The target is a tetratricopeptide repeat protein from Acinetobacter baumannii.

Target sequence: TNITKALDTFSELSKKDNRVALNFLGRMYKDGVGVKQDNNKAFNLFNRAALLGDLSAQFNLGNKYFNGEGTPLDYEKAAYWYNKAIINGKDGDAAKILAGMYYEGRGVEKNINKSIELLQIAADQGDQEAAQNIEIIKRECGC

Starting minibinder sequence: MKLTPEQKEEAREVLDALMKVKPGSRLEPPPPETPEELRRSFRERRDSPSGRRLERDYEEIVEE

Computed backbone of the complex, before any changes:
């Protein structure tokens, strides 16, 4: 099938350390597209891609640590990789998740101002949920 | 390292299949949806941040 042919192409590119192919292959193993789902393989592929600087893989790796999928759950490492995705690519999804982590003190020291700052990154990109959450937090804190 | 037109189409099928996978729930599966709800859900996933990320990833690999 065309999915099987794409799998072969991504596998060959991954052997040559193509970071985007590694990320795509990681997603295929995560979701069981064209292969049997395998969280361990997905983690290893995302890790290789993230170390090579793939922005989507840095976000995906953060998710793996956040959920303990293919690796032991580790909120400190999740925050680290979400921060990398934000710094390197202004990843709005990573910003929203990390903002929630700062709001709750999960894997990082609780910091409401940092939470608002991160939500603003997503809001500046048009995320209306993030913008609404900023206003809710400001009302609750009397900021 | 450019993909052939055939390889780009094959990669597009992977993208489309990934777009159809609902965001994982660790608690319970969602109830069955009507055909109209399914179409709306696909559009929402495509237009979501994660869907736009997948599209950018596809564009990057076909451009490389």
């Amino acid at each position: 099938t065309n999915i099987t042919k794409a799998l072969d192409t991504f596998s060959e590119l991954s052997k040559k350390d193509n970071r985007v192919a590694l990320n795509f292959l990681g997603r295929m193993y995560k979701d069981g597209v064209g292969v049997k789902q395998d969280n361990n393989k997905a983690f290893n592929l995302f890790n290789r891609a993230a170390l090579l600087g793939d922005l989507s893989a840095q976000f995906n790796l953060g998710n793996k640590y956040f959920n303990g999928e293919g690796t032991p759950l580790d909120y400190e490492k999740a925050a680290y990789w979400y921060n990398k995705a934000i710094i390197n690519g202004k990843d709005g999804d990573a910003a929203k998740i990390l903002a929630g982590m700062y709001y709750e003190g999960r894997g990082v020291e609780k910091n409401i101002n940092k939470s608002i700052e991160l939500l603003q990154i997503a809001a500046d990109q048009g995320d209306q949920e993030a913008a609404q959450n900023i206003e809710i937090i400001k009302r609750e804190c009397g900021c | 390292m450019k993909l052939t037109p055939e390889q780009k189409e094959e990669a597009r099928e992977v993208l489309d299949a990934l777009m159809k996978v609902k965001p994982g729930s660790r608690l319970e599966p969602p109830p069955p949806e009507t055909p109209e709800e399914l179409r709306r859900s696909f559009r929402e996933r495509r237009d979501s941040p994660s869907g736009r990320r997948l599209e950018r990833d596809y564009e990057e690999i076909v451009e490389e």

All structures here are computer models, and all effects on binding are predicted from them rather than measured.

The first variant, with alanine in place of binder Val14, isoleucine in place of Val21 and phenylalanine in place of Tyr58, scores below the starting template. It has no reliable pose. Val14 normally packs against target Ile3, Phe10 and Met28, a hydrophobic patch that alanine may underfill, although any of the mutations could be responsible.

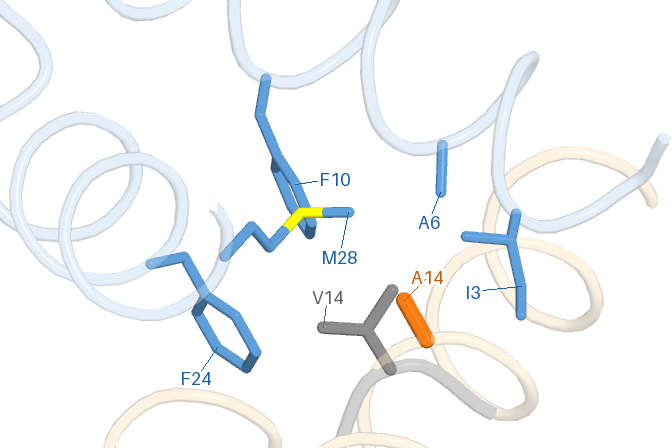
Alanine in place of Val14 near target Ile3, Phe10 and Met28, with the old side chain gray, the new one orange and target residues blue. The close-ups each come from a single predicted structure, whose polar contacts are dashed; the text follows the consensus of the predictions, so the two can differ.

With tyrosine in place of Leu3, arginine in place of Pro49 and leucine in place of Asp57, predicted binding is reduced. The placement is again uncertain. Leucine cannot reproduce the hydrogen bonds from Asp57 to target Asn23 and Ser56, which is one possible cost.

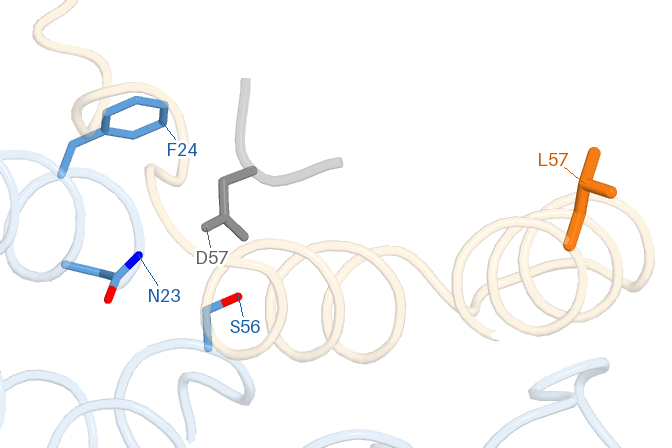
Leucine in place of Asp57, overlaid on the template pose, with target Asn23, Phe24 and Ser56.

Combining phenylalanine in place of Leu18, serine in place of Arg53 and glutamine in place of Glu64 is predicted to be deleterious. No dependable pose emerges, but serine cannot supply the salt bridges that Arg53 makes with target Asp91 and Asp93.

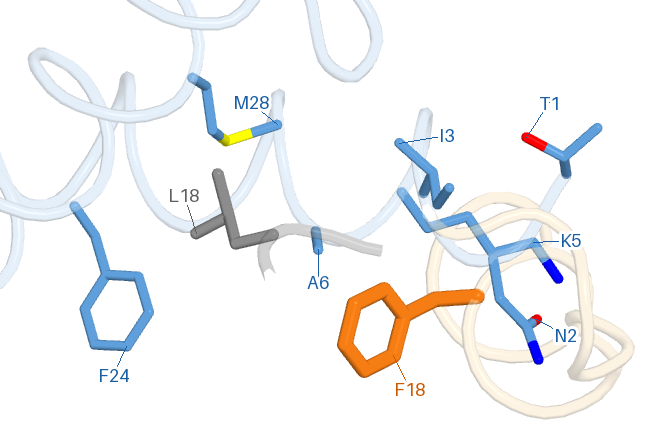
Phenylalanine in place of Leu18, overlaid on the template pose, with target Ile3, Phe24 and Met28.

Leucine in place of Ser48 scores above the template and is carried forward. Ser48 has no persistent contact, and the leucine only grazes target Asp93, so the gain is probably indirect. The binder shifts, bringing its Val14 onto target Phe24 and its Pro35 onto target Ile136 and Glu140, while its Glu60 loses a salt bridge to target Arg19.

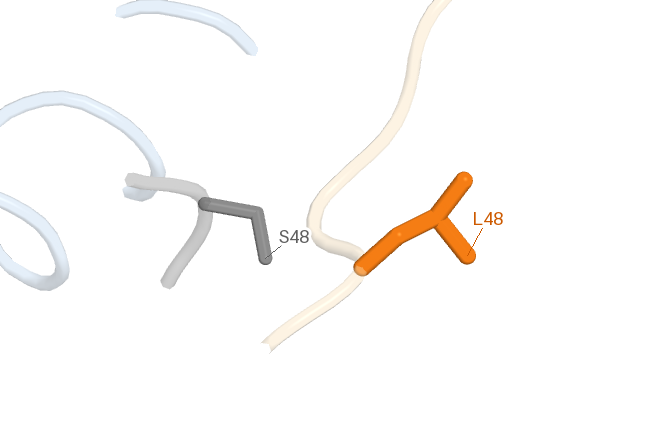
Leucine in place of Ser48, with the old binder overlaid on the new pose.

Methionine in place of Asp57 reduces predicted binding. It still packs on target Phe24 but gives up the hydrogen bonds to target Asn23 and Ser56. This isolated mutation suggests that the site needs a polar acceptor, consistent with the earlier leucine variant.

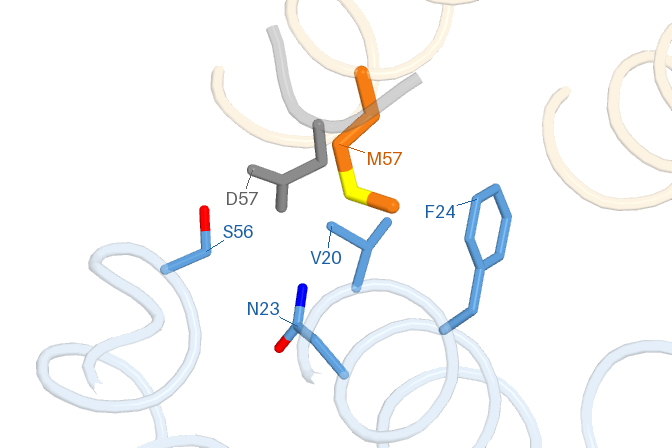
Methionine in place of Asp57, with target Asn23, Phe24 and Ser56.

A variant with leucine in place of Val14 and aspartate in place of Ser41 scores far below the template. Its pose is unresolved. Leucine might crowd the hydrophobic patch, or aspartate might repel nearby target Glu129.

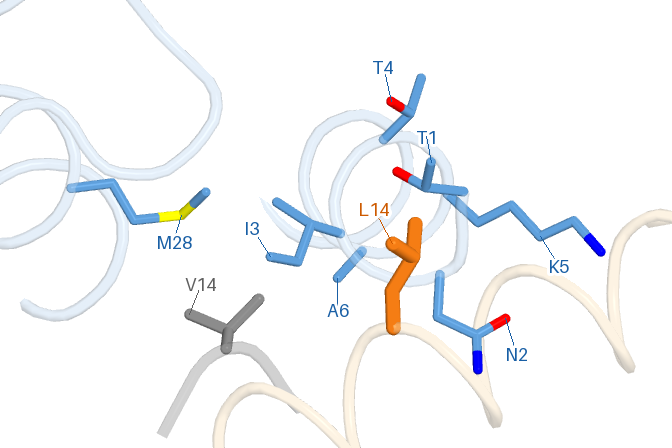
Leucine in place of Val14, overlaid on the template pose, with target Ile3, Ala6 and Met28.

Tyrosine in place of Glu33 is predicted to be strongly deleterious. The variant cannot be placed with confidence, and the glancing contacts of this loop glutamate with target Ile136 and Arg139 do not explain so large an effect.

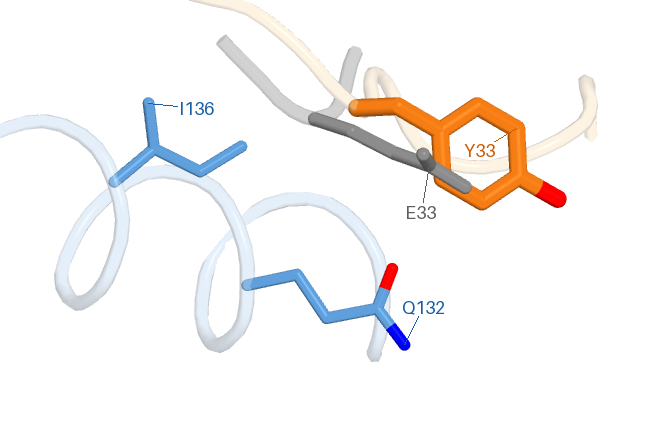
Tyrosine in place of Glu33, with target Gln132 and Ile136.

With serine in place of Pro49 and leucine in place of Ile61, predicted binding is improved, and both enter the template. Leu61 keeps target Phe10 and Val20 and trades target Ala21 for Phe24. Position 49 goes from packing on target Arg27 to brushing it and its polar and aromatic surroundings. A better hydrophobic fit or a more flexible loop could each contribute.

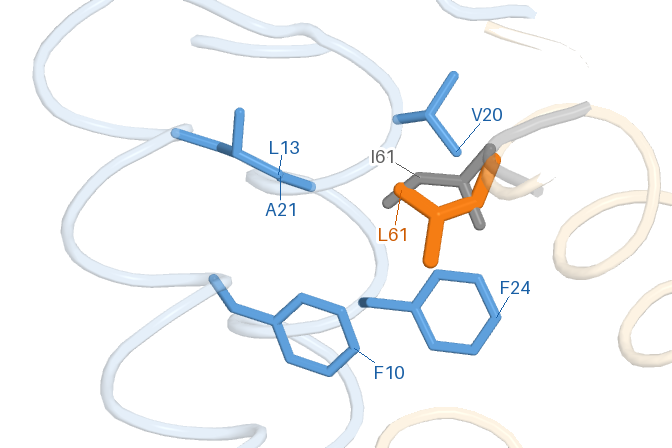
Leucine in place of Ile61, with target Phe10, Val20, Ala21 and Phe24.

Proline in place of Val14, together with methionine in place of Leu18, scores below the template. The old contacts persist, and the new residues add target Ala6 and Met28, respectively. However, binder Glu10 leaves target Ala6 and binder Leu61 leaves target Phe24. Proline may also strain the first helix.

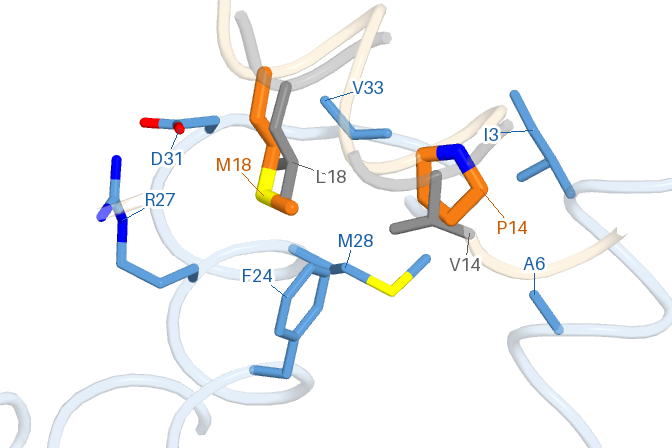
Proline in place of Val14 and methionine in place of Leu18, with target Ala6, Phe24 and Met28.

Introducing phenylalanine in place of Leu18, alanine in place of Arg46 and glycine in place of Asp47 lowers predicted binding. Phe18 exchanges target Asp31 for Met28, and Ala46 gains packing on target Phe66 and Ile97. Position 47 swaps a salt bridge with target Lys30 for a backbone hydrogen bond to target Asn63. These contacts give no clear reason for the decline.

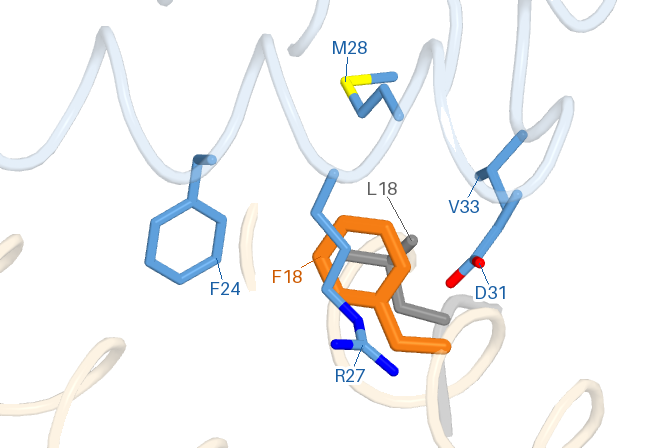
Phenylalanine in place of Leu18, with target Phe24, Arg27, Met28 and Val33.

Threonine in place of Val14 with phenylalanine in place of Glu60 is predicted to be deleterious. The more polar Thr14 loses target Ile3. Phe60 removes a negative charge near target Asp54 but scarcely reaches target Val20, on which the glutamate packs, so lost packing may outweigh the relieved repulsion.

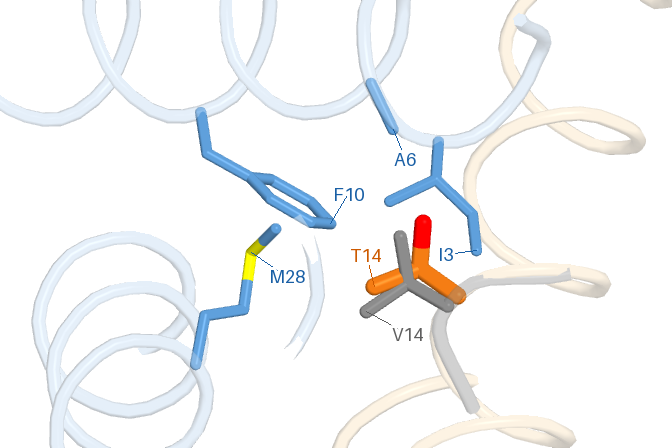
Threonine in place of Val14, with target Ile3, Phe10 and Met28.

With asparagine in place of Leu38, phenylalanine in place of Arg39 and aspartate in place of Glu60, predicted binding is greatly reduced. Asn38 keeps target Asn133 but loses Ile136 and Ile137. Phe39 finds new hydrophobic packing but forfeits a hydrogen bond to target Tyr103 and a salt bridge to target Glu140. The shorter Asp60 hardly meets target Val20. The second helix seems to depend on both hydrophobic and charged contacts.

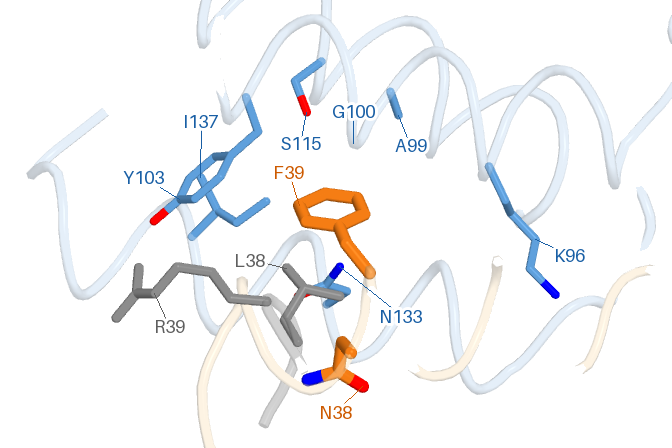
Asparagine in place of Leu38 and phenylalanine in place of Arg39, with the old binder overlaid on the new pose, near target Tyr103, Asn133 and Ile137.

Phenylalanine in place of Leu18, on its own, scores far below the template. The model finds no convincing pose. In this background, the rigid ring may fit poorly where leucine lies against target Phe24, Arg27, Asp31 and Val33.

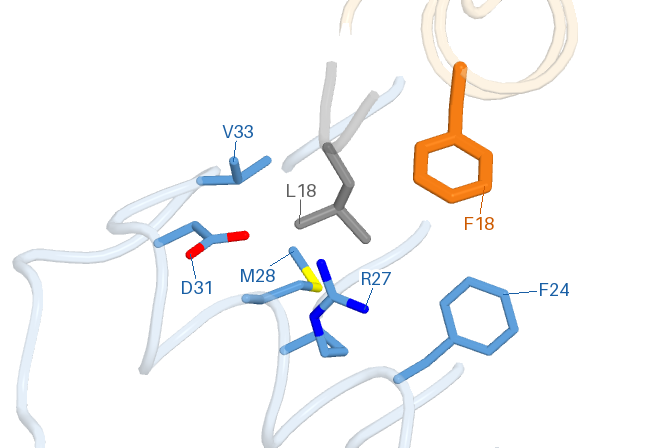
Phenylalanine in place of Leu18, overlaid on the template pose, with target Phe24, Arg27, Asp31 and Val33.

Phenylalanine in place of Leu18, glycine in place of Asp47 and threonine in place of Ser50 are together predicted to be beneficial, and all join the template. Phe18 again trades target Asp31 for Met28. Gly47 loses the salt bridge to target Lys30, but its backbone hydrogen-bonds to target Lys96, while Thr50, like serine, only skims target Asp93. Binder Pro32, Phe42 and Arg45 gain contacts with target Ile136, Leu119 and Asn63, respectively. Phe18 thus appears to depend on the accompanying loop sequence. The earlier variant with Phe18 and Gly47 lacks both Arg46 and Thr50, so either could matter.

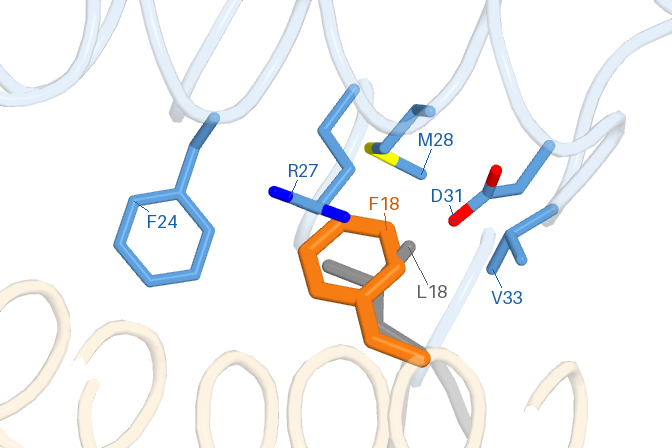
Phenylalanine in place of Leu18, with target Phe24, Arg27, Met28 and Val33.

Glutamine in place of Glu10, glutamate in place of Leu38 and phenylalanine in place of Leu48 sharply reduce predicted binding. Gln10 retains target Asn2, Lys5 and Ala6. Glu38 loses all of leucine's packing on target Tyr103, Asn133, Ile136 and Ile137, a largely nonpolar surface ill suited to a charge. The pose shifts, and Phe48 leaves target Ile97 for Gln125, Gly126 and Asp127.

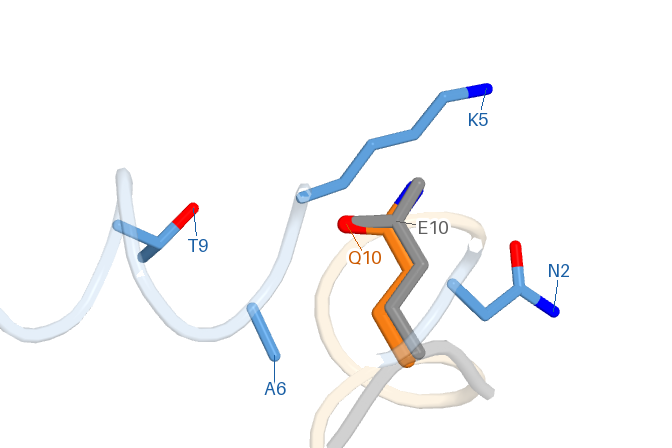
Glutamine in place of Glu10, with target Asn2, Lys5 and Ala6.

The variant with glutamate in place of Pro5 and tryptophan in place of Tyr58 scores far below the template. Position 5 makes no lasting contact with either residue. Trp58 largely loses the tyrosine's packing on target Phe24, perhaps because of its bulk, and binder Arg53 loses its hydrogen bond to target Ser56.

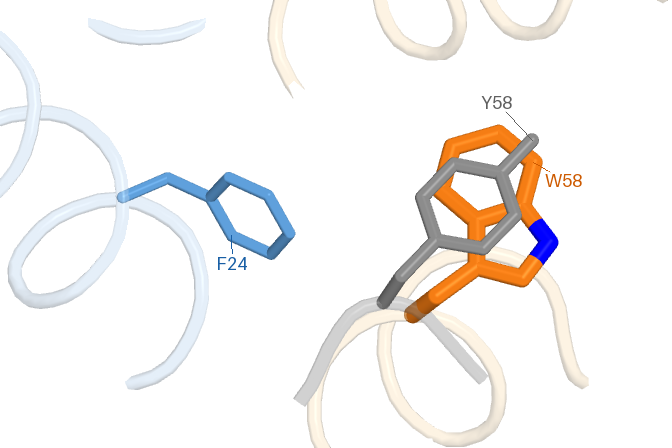
Tryptophan in place of Tyr58, with target Phe24.

With methionine in place of Glu10, valine in place of Arg39 and tyrosine in place of Leu48, predicted binding is much reduced. Met10 preserves the existing packing. Val39 barely reaches target Tyr103 and Glu104 and cannot pair with target Glu140. Tyr48 loses target Asp93 and Ile97, and the hydrogen bonds of binder Arg45 and Gly47 disappear, suggesting a displaced loop.

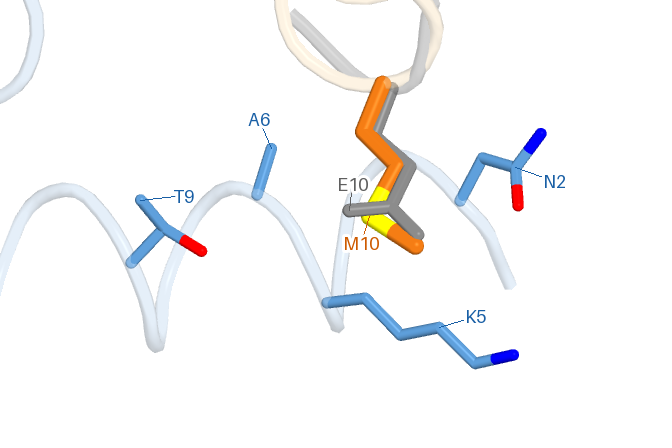
Methionine in place of Glu10, with target Asn2, Lys5 and Ala6.

Leucine in place of Glu10, tyrosine in place of Phe18 and tyrosine in place of Leu48 are predicted to be strongly deleterious together. Leu10 trades target Asn2 for Thr9. Tyr18 hydrogen-bonds to target Asp31 but loses target Phe24, Arg27 and Met28, apparently a poor exchange. Tyr48 again leaves target Asp93 and Ile97.

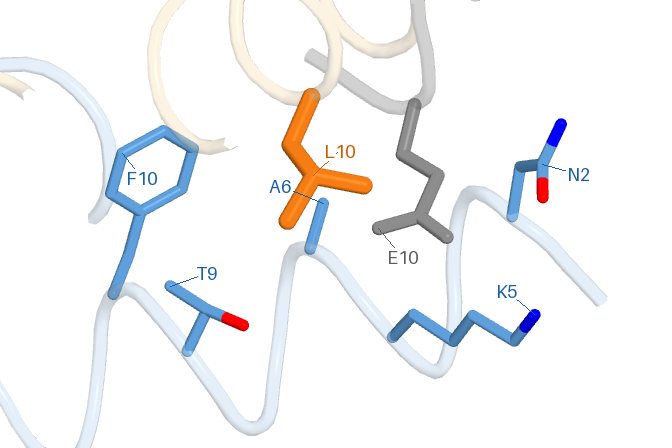
Leucine in place of Glu10, with target Asn2, Lys5, Ala6 and Thr9.

The best design carries Phe18, Gly47, Leu48, Ser49, Thr50 and Leu61. It scores far above the starting binder, and its interface is modelled with confidence.

Final sequence: MKLTPEQKEEAREVLDAFMKVKPGSRLEPPPPETPEELRRSFRERRGLSTGRRLERDYEELVEE

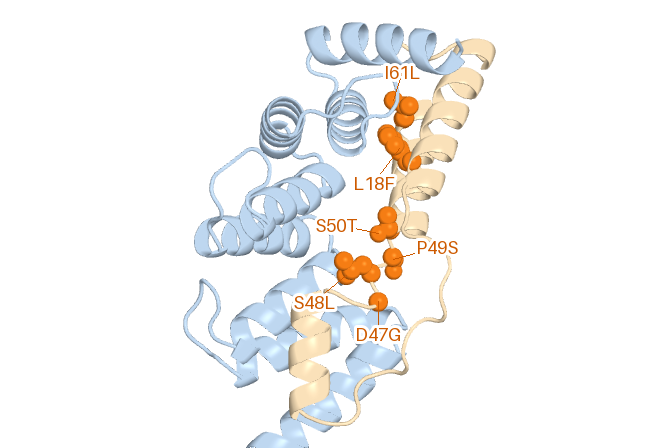
The final complex, with the target pale blue, the binder pale orange and the mutated side chains as orange spheres.

The predictions favor a binder that covers two hydrophobic regions of this target. The first, around target Ile3, Phe10, Val20, Phe24 and Met28, takes binder Val14, Tyr58, Leu61 and residue 18, where phenylalanine is favored only alongside the loop mutations. The second, around target Tyr103, Leu119, Ile136 and Ile137, takes binder Leu38 and Phe42. Polar contacts complete the interface: binder Asp57 hydrogen-bonds to target Asn23 and Ser56, while binder Arg39, Arg43, Arg46 and Arg53 pair with target carboxylates. In the loop, the models favor small residues at 47 and 49, whose backbones bond to target Lys96 and Asp93, flanking a leucine that rests on target Ile97.

The clearest changes to avoid are methionine at 57, tyrosine at 33 and phenylalanine at 18 on its own. Evidence from combined mutations also argues, less firmly, against replacing Val14, placing polar residues at 38, removing Arg39 or Arg53, enlarging Tyr58 and putting an aromatic ring at 48.